The target was RraB from Micrococcales, a protein inhibitor of ribonuclease E; the sequence used may cover only one domain.

Target sequence: MSNTERFNQEYAGWAPLREQRIELGDNLAAARPVEHFAYFGRKAHAKEAEAALRAAGFEVETARQGFKVALQATRPQSLSDEEVAAFLAEVIGVVEHARGSYDGWGAMTA

The binder was a nanobody (VHH), with this starting sequence: QVQLQESGGGLVQAGGSLRLSCAASGTIFIMTSMGWYRQAPGKQREWVAGITSRGTTNYADFVKGRFTISRDNAKNTVFLQMNSLKPEDTAVYYCNRDGYGGSSDYTPWGKGTQVTVSS

Computed backbone of the complex, before any changes:
Amino acid sequence: MSNTERFNQEYAGWAPLREQRIELGDNLAAARPVEHFAYFGRKAHAKEAEAALRAAGFEVETARQGFKVALQATRPQSLSDEEVAAFLAEVIGVVEHARGSYDGWGAMTA
Amino acid sequence: QVQLQESGGGLVQAGGSLRLSCAASGTIFIMTSMGWYRQAPGKQREWVAGITSRGTTNYADFVKGRFTISRDNAKNTVFLQMNSLKPEDTAVYYCNRDGYGGSSDYTPWGKGTQVTVSS
């Protein structure tokens, strides 16, 4: 799946999730930690993505999960439509350039 | 693969306390924001509390001051300490990923744990 296809898939899911967050009282303009998840088939690929993400201001953790390396990258962000589109494009781009698979994102209600 | 098991519910008198537990499998869950939700009969499921992988917490307005969410990453467990319980807290309580925005649902809802608060 290309970077554009993965971005479109992830961003298409945002509108209904945005509505759920508003119903739950989330202040979308407030910055909160936004966590991104990815998997890599090789440690070297995960290290490449980790370095690029840290350079972009993310805190990064990795851990082994089965035969894959799981990666979590976290940075404070708001959840406006523009910010969600921006961080999806940024993180998906880094992950897939490093031959990884983007596995979505999460954030606490703020 | 991710599996969730809620426990710790029960029957308690108003003013009492309960501690709910959510056991999660898989390394990814210690890296994920987790939340507690509840569903009372005839009502929609509603968010109660959330905690990030690094321990930052937030609470719905109706439960602030009475409930505390916490996590133990060594045990892959998330907790909800519920104090000063009221009859309106009666519900089935569920844990899940908090605010997951991914394109697929890797974490189906569990059966939950029943909390019943009598007057």

The site on RraB combined strand residues (including E35, F37, E59 to A63, A70 to Q72 and D103 to G106), helical residues (including E10, L17, R21 and L24) and the C-terminal loop, A107 to A110. Numbering is sequential along each chain and follows no antibody scheme.

All structures were computed, and every statement about binding is a prediction from a modeled interface, not a measurement. Each variant was compared with the template, meaning the best design up to that point. The first template was the starting nanobody, which could not be placed reliably on the target.

## Variant 1

R54L/D98M/Y100V gave a predicted loss. It replaced charged residues in CDR2 and CDR3 with hydrophobic ones and shrank a CDR3 tyrosine. Neither design had a reliable pose, so contacts could not explain the drop.

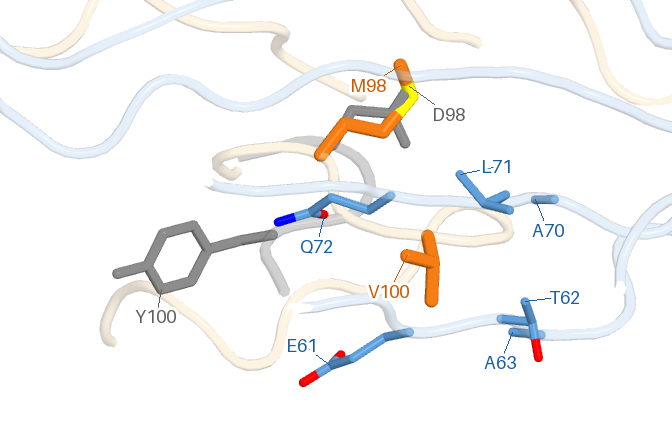
Y100V and D98M near target E61 to A63 and A70 to Q72, with the old binder laid onto the new pose, old side chains gray, new ones orange and target residues blue. These views use one predicted model apiece and draw its polar contacts as dashes; the description keeps to bonds found in a majority of the models.

## Variant 2

S33T/D98L/G102Y ranked about level with the template. Adding a methyl group in CDR1 and two bulky side chains in CDR3 left the binding mode unresolved, and the starting sequence was kept.

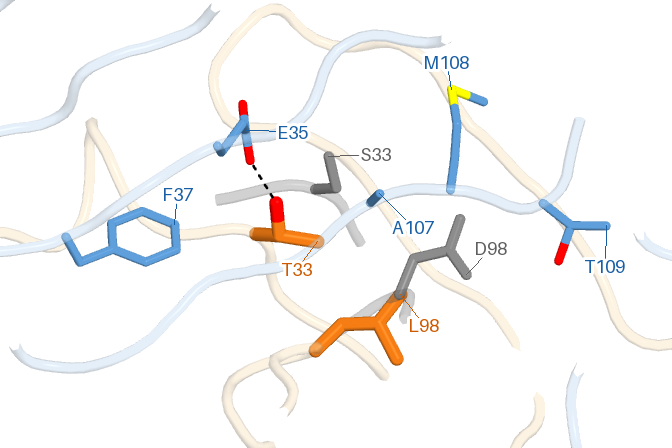
D98L and S33T with target E35, F37 and A107 to T109.

## Variant 3

With S53V/G101F/S103R, predicted affinity fell. Small residues in CDR2 and CDR3 gave way to larger ones, but the model still offered no dependable contacts to interpret.

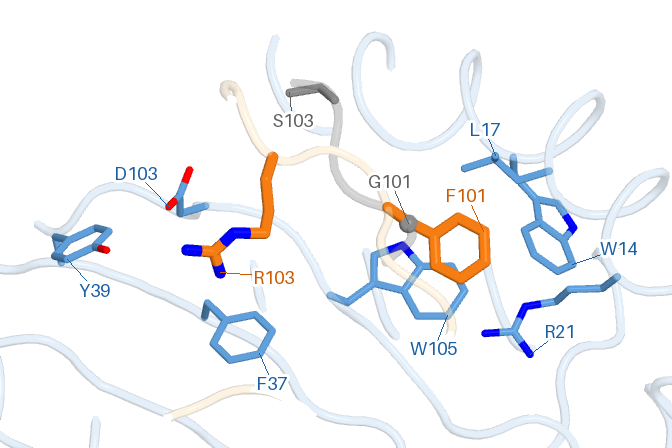
G101F and S103R with target W14, L17, R21, F37, Y39, D103 and W105.

## Variant 4

G50D ranked lower. This lone substitution put a carboxylate at the start of CDR2, where there had been no side chain. With the pose still uncertain, the cause remained unknown.

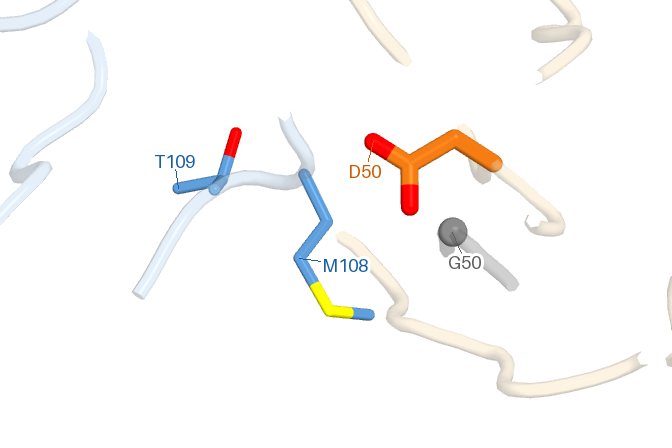
G50D with target M108 and T109.

## Variant 5

For S33T/N58F/G102E, the predicted effect was negative. A CDR1 threonine, a CDR2 aromatic and a CDR3 acid again produced no settled interface, so the loss could not be traced to any of them.

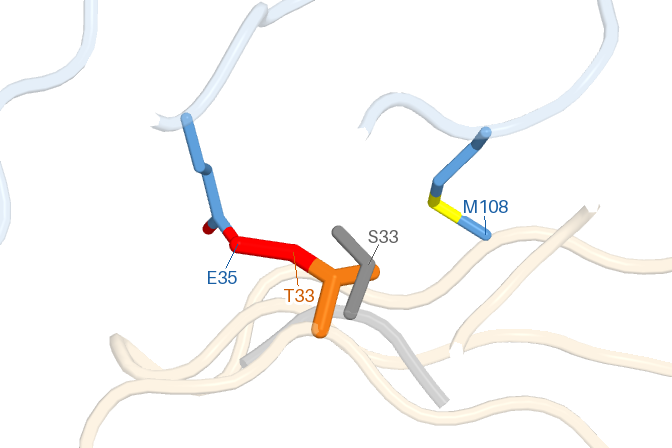
S33T with target E35 and M108.

## Variant 6

I30G/M31F/G99H brought a large predicted gain and became the template. The nanobody now had a well-defined pose. In CDR1, F31 lay against target F37, A63, A70 and Q72, while G30 made no lasting contact. In CDR3, H99 packed against target F37 and G104 and hydrogen-bonded to the backbone of target D103.

Both new rings thus met the same target phenylalanine, and flat side chains suit such a patch of sheet. They plausibly anchored the two loops, perhaps helped by the flexibility of G30, though no substitution was tested alone.

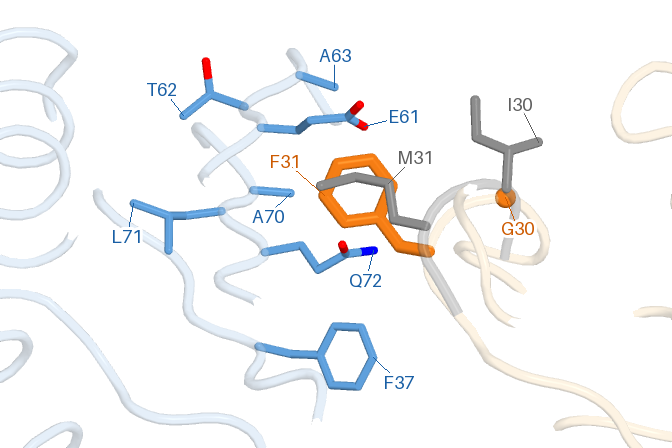
M31F and I30G with target F37, E61 to A63 and A70 to Q72.

## Variant 7

T52P/S53D/S104T ranked far lower and lost the defined pose. In the template's CDR2, T52 had rested on target P33, E35 and M108, and S53 had hydrogen-bonded to target E35 and Q72. CDR3 residue S104 only grazed target D103. An aspartate beside E35 would likely be repelled, and proline may have distorted the loop, so the CDR2 changes were the stronger suspects.

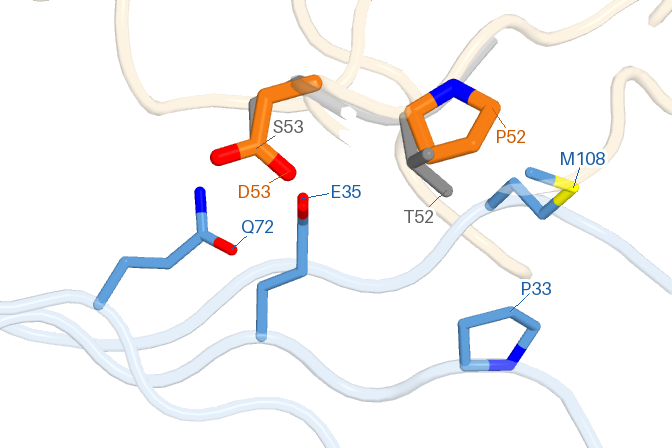
S53D and T52P near target P33, E35, Q72 and M108, with the variant laid onto the template's pose.

## Variant 8

Predicted affinity fell sharply with D98G/Y100F/S104R, and the pose again became unreliable. Binder D98 had contacted target A107. Binder Y100 had packed against target L17, W105 and G106, hydrogen-bonded to R21 and paired its backbone with W105. Phenylalanine lacks the tyrosine hydroxyl and glycine may have loosened CDR3, but their effects could not be separated from that of the new arginine.

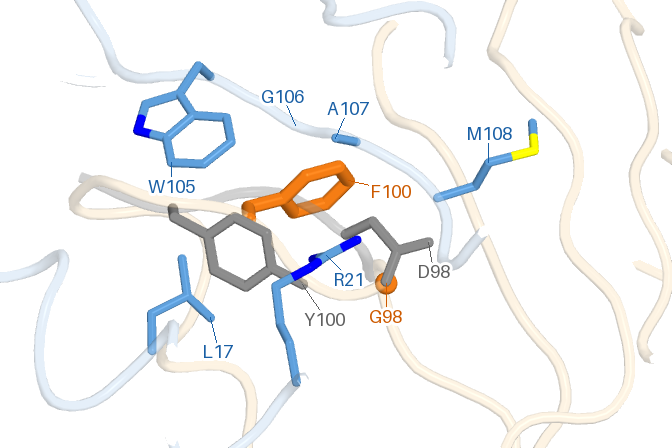
Y100F and D98G near target L17, R21 and W105 to M108, with the variant laid onto the template's pose.

## Variant 9

I51G left predicted affinity essentially unchanged and was not carried forward. This CDR2 position only brushed target M108 before and after, although binder T56 picked up a contact with target P33. The isoleucine side chain apparently contributed little to the interface.

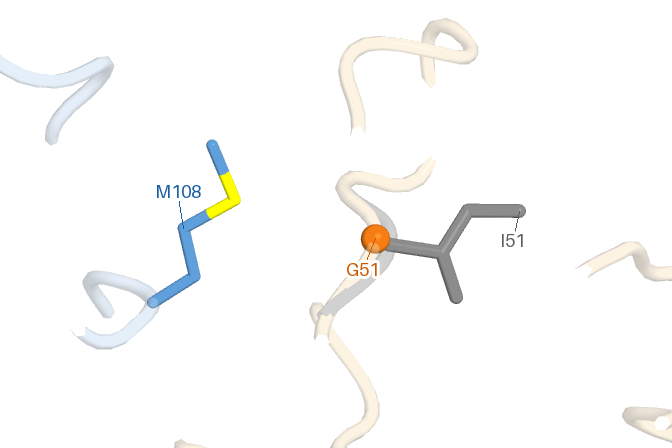
I51G with target M108.

## Variant 10

D98E/S104E/D105G produced a predicted gain and became the template. Direct contacts at these CDR3 positions hardly changed: E98 still sat against target A107, E104 still skimmed target D103, and position 105 stayed clear of the target. However, binder Y100 gained a hydrogen bond to the backbone of target A107. The substitutions may together have let the loop seat better.

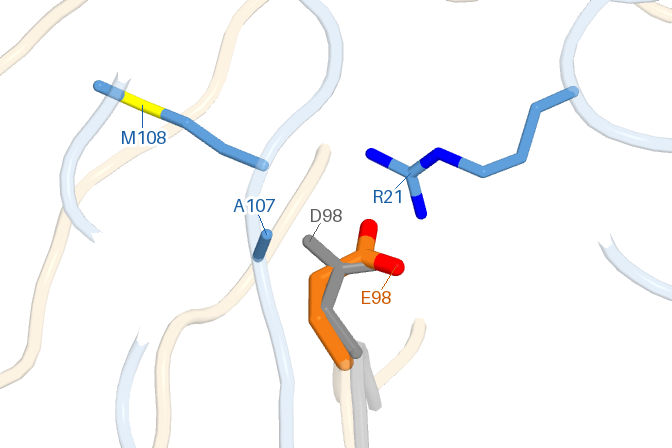
D98E with target R21, A107 and M108.

## Variant 11

R54I/N58Q/Y100F led to a large predicted loss. In CDR2, isoleucine gave up the salt bridges from R54 to target E59 and E61. Q58 still touched target M108 but lacked the hydrogen bond from N58 to the T109 backbone. In CDR3, F100 kept the tyrosine's packing and backbone pairing but lost its hydrogen bonds to target R21 and A107.

Binder F31 also lost its backbone bond to target Q72. A new backbone bond between binder E98 and target A107 apparently could not offset so much missing polar contact.

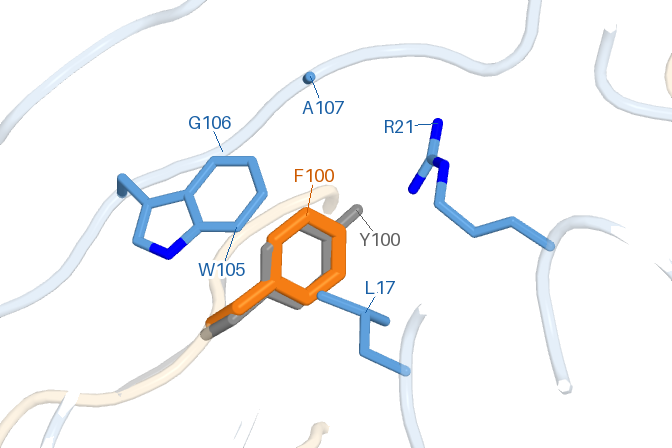
Y100F with target L17, R21 and W105 to A107.

## Variant 12

The predicted effect of Y100I/G102F/S103R, all in CDR3, was strongly negative. I100 packed against target W14, L17 and W105 but made no bonds to R21 or A107. F102 kept the backbone bond to target E10 and added contact with Q9. R103 lost the serine's hydrogen bonds to target D103 and placed a positive charge near target R6. Lost polar bonds and charge repulsion probably outweighed the new packing.

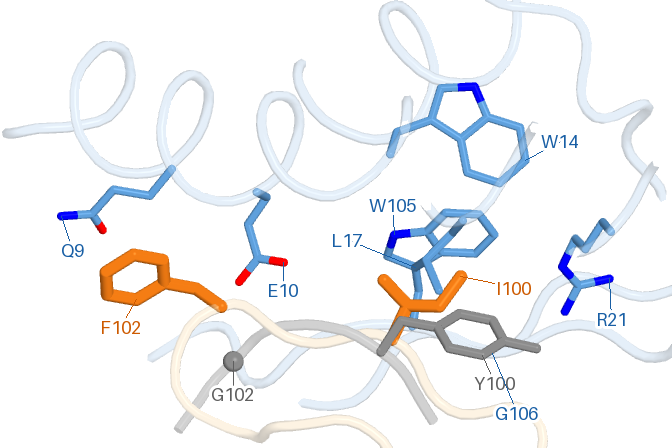
Y100I and G102F with target Q9, E10, W14, L17, R21, W105 and G106.

## Variant 13

Y106G ranked higher and became the template. Neither the tyrosine nor the glycine at this CDR3 position made a persistent target contact, yet binder F31 picked up packing against target A70 and L71. The substitution stood alone, so the gain belonged to it, but the mechanism was presumably indirect. Removing a bulky ring may have let the loops settle differently.

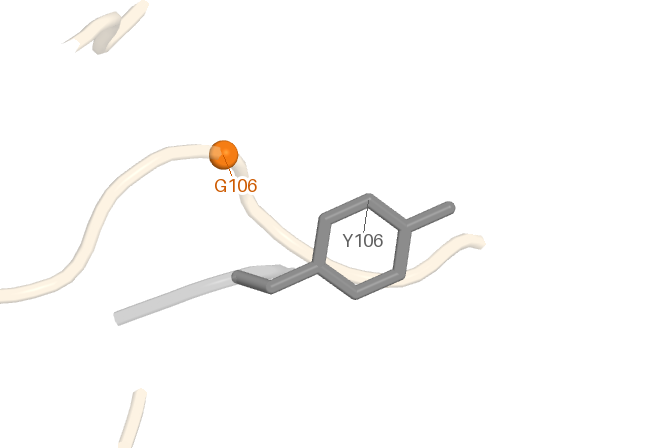
Y106G, with no target residue close enough to be drawn.

## Variant 14

With N58S/H99F/Y100R, predicted affinity dropped steeply. S58 stayed against target M108 but lost the bond to the T109 backbone. F99 gave up the histidine's contacts with target F37 and the D103 backbone, and only grazed W105 and G106. R100 retained just the packing on target W105.

Binder W47 and S103 also lost backbone bonds to target L24 and D103, respectively. Phenylalanine cannot hydrogen-bond as histidine does, and arginine is a poor partner for target R21, so both may have helped unseat CDR3.

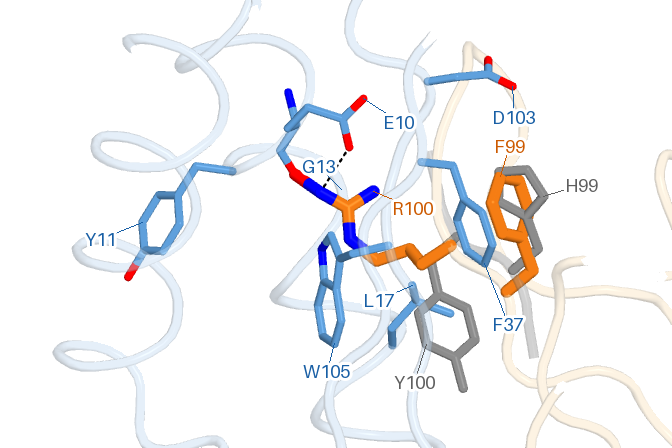
Y100R and H99F with target E10, Y11, G13, L17, F37, D103 and W105.

## Variant 15

G50R ranked much lower. Where glycine had scarcely reached target M108, arginine packed against it and formed a salt bridge with target E35. Framework W47 also gained contact with M108. In CDR1, however, F31 lost target E61 and T62, and T32 lost target F37.

The long side chain seems to have shifted the nanobody at the expense of CDR1. A new salt bridge can look attractive locally while the interface as a whole gets worse.

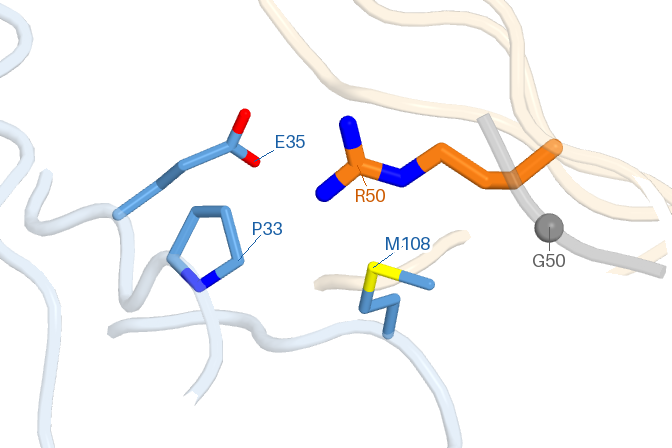
G50R with target P33, E35 and M108.

## Variant 16

S33K/N58V/G101R resulted in a large predicted loss and no trustworthy pose. Binder S33 had bonded to target E35 through both backbone and side chain, and N58 had contacted target M108 and T109. Binder G101 had lain just within reach of target E10, D103 and G104. The two long cations may not have fitted despite the nearby acids, and valine has no side-chain hydrogen-bonding group.

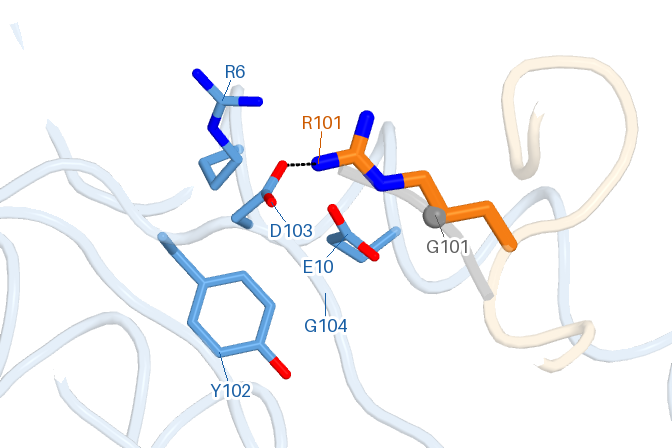
G101R with target R6, E10 and Y102 to G104.

## Variant 17

For F31L/S33Q/T56R, predicted affinity fell. F31 had covered target F37, E61 to A63 and A70 to Q72, whereas L31 held no stable contact. Q33 kept its backbone bond to target E35 and reached the backbones of P33 and M108, but lost the side-chain bond to E35. R56, like the threonine, stayed peripheral.

Binder T52 and N58 also lost contact with target M108, and W47 lost its bond to target L24. The missing aromatic ring was a likely contributor, though it was not isolated.

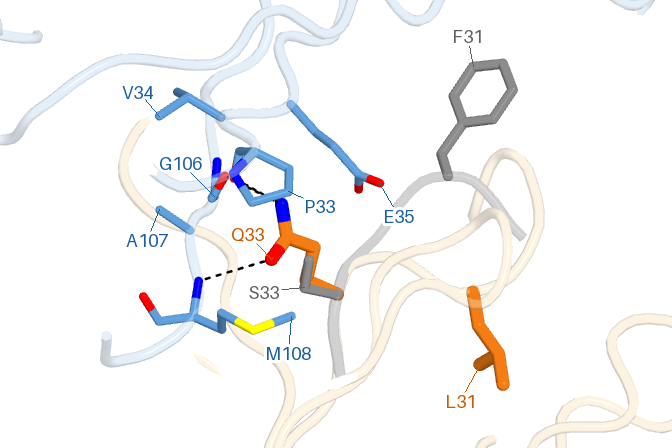
F31L and S33Q near target P33 to E35 and G106 to M108, with the old binder laid onto the new pose.

## Variant 18

T32S/G50S/G102L ranked far below the template. S32 still touched target F37, S50 packed against target M108, and L102 added packing on target Q9 and E10 while keeping its backbone bond. Yet binder F31 lost target F37, E61 and T62, as binder F29 moved onto target A63, A70 and L71. This suggested that CDR1 had slipped, much as with G50R, although any of the substitutions could have contributed.

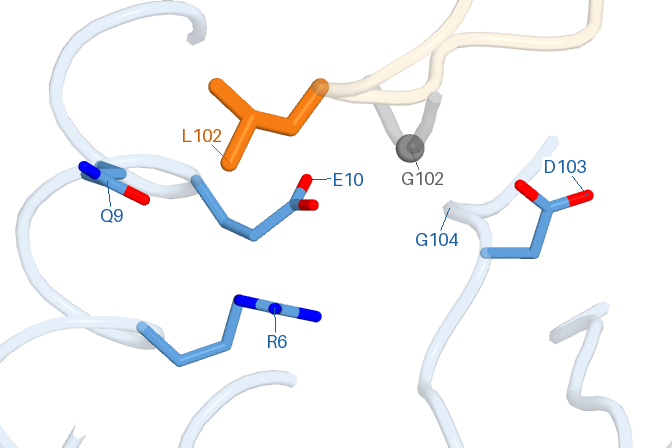
G102L with target R6, Q9, E10, D103 and G104.

## The final design

The best design was variant 13, carrying I30G/M31F/D98E/G99H/S104E/D105G/Y106G. It ranked far above the start and had a confidently predicted interface.

Final sequence: QVQLQESGGGLVQAGGSLRLSCAASGTIFGFTSMGWYRQAPGKQREWVAGITSRGTTNYADFVKGRFTISRDNAKNTVFLQMNSLKPEDTAVYYCNREHYGGSEGGTPWGKGTQVTVSS

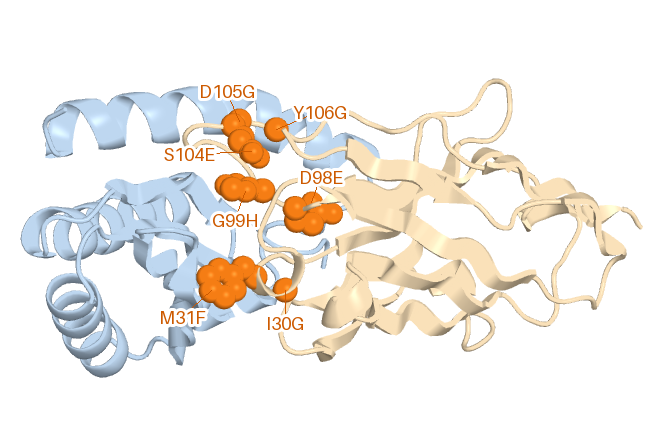
The whole final complex, with the target pale blue, the binder pale orange and side chains that differ from the start as orange spheres.

## What this target wants from a binder

The predictions favored rings around target F37: binder F31 spread across the sheet toward A63 and Q72, and binder H99 also bonded to the target D103 backbone. At binder position 100 they favored tyrosine, which combined packing on target L17 and W105 with hydrogen bonds to R21 and A107. Every variant that replaced it ranked lower, though always alongside other substitutions.

Polar contacts surrounded these anchors. Small hydroxyl side chains suited binder S33 and S53, facing target E35, and binder S103, facing target D103. In the final model, binder R54 paired with target E59 and binder E98 with target R21. Binder T52 and N58 lay against target M108, with N58 also bonding to the T109 backbone. Framework Y37, R45 and W47 engaged target L24.

Glycine was favored at binder position 50, where every replacement came with a predicted loss, and over tyrosine at binder position 106. The predictions argued against bulk at binder positions 101 and 102, an acid beside target E35, a cation beside target R6 or R21, and new contacts gained at the cost of F31's fit on the sheet.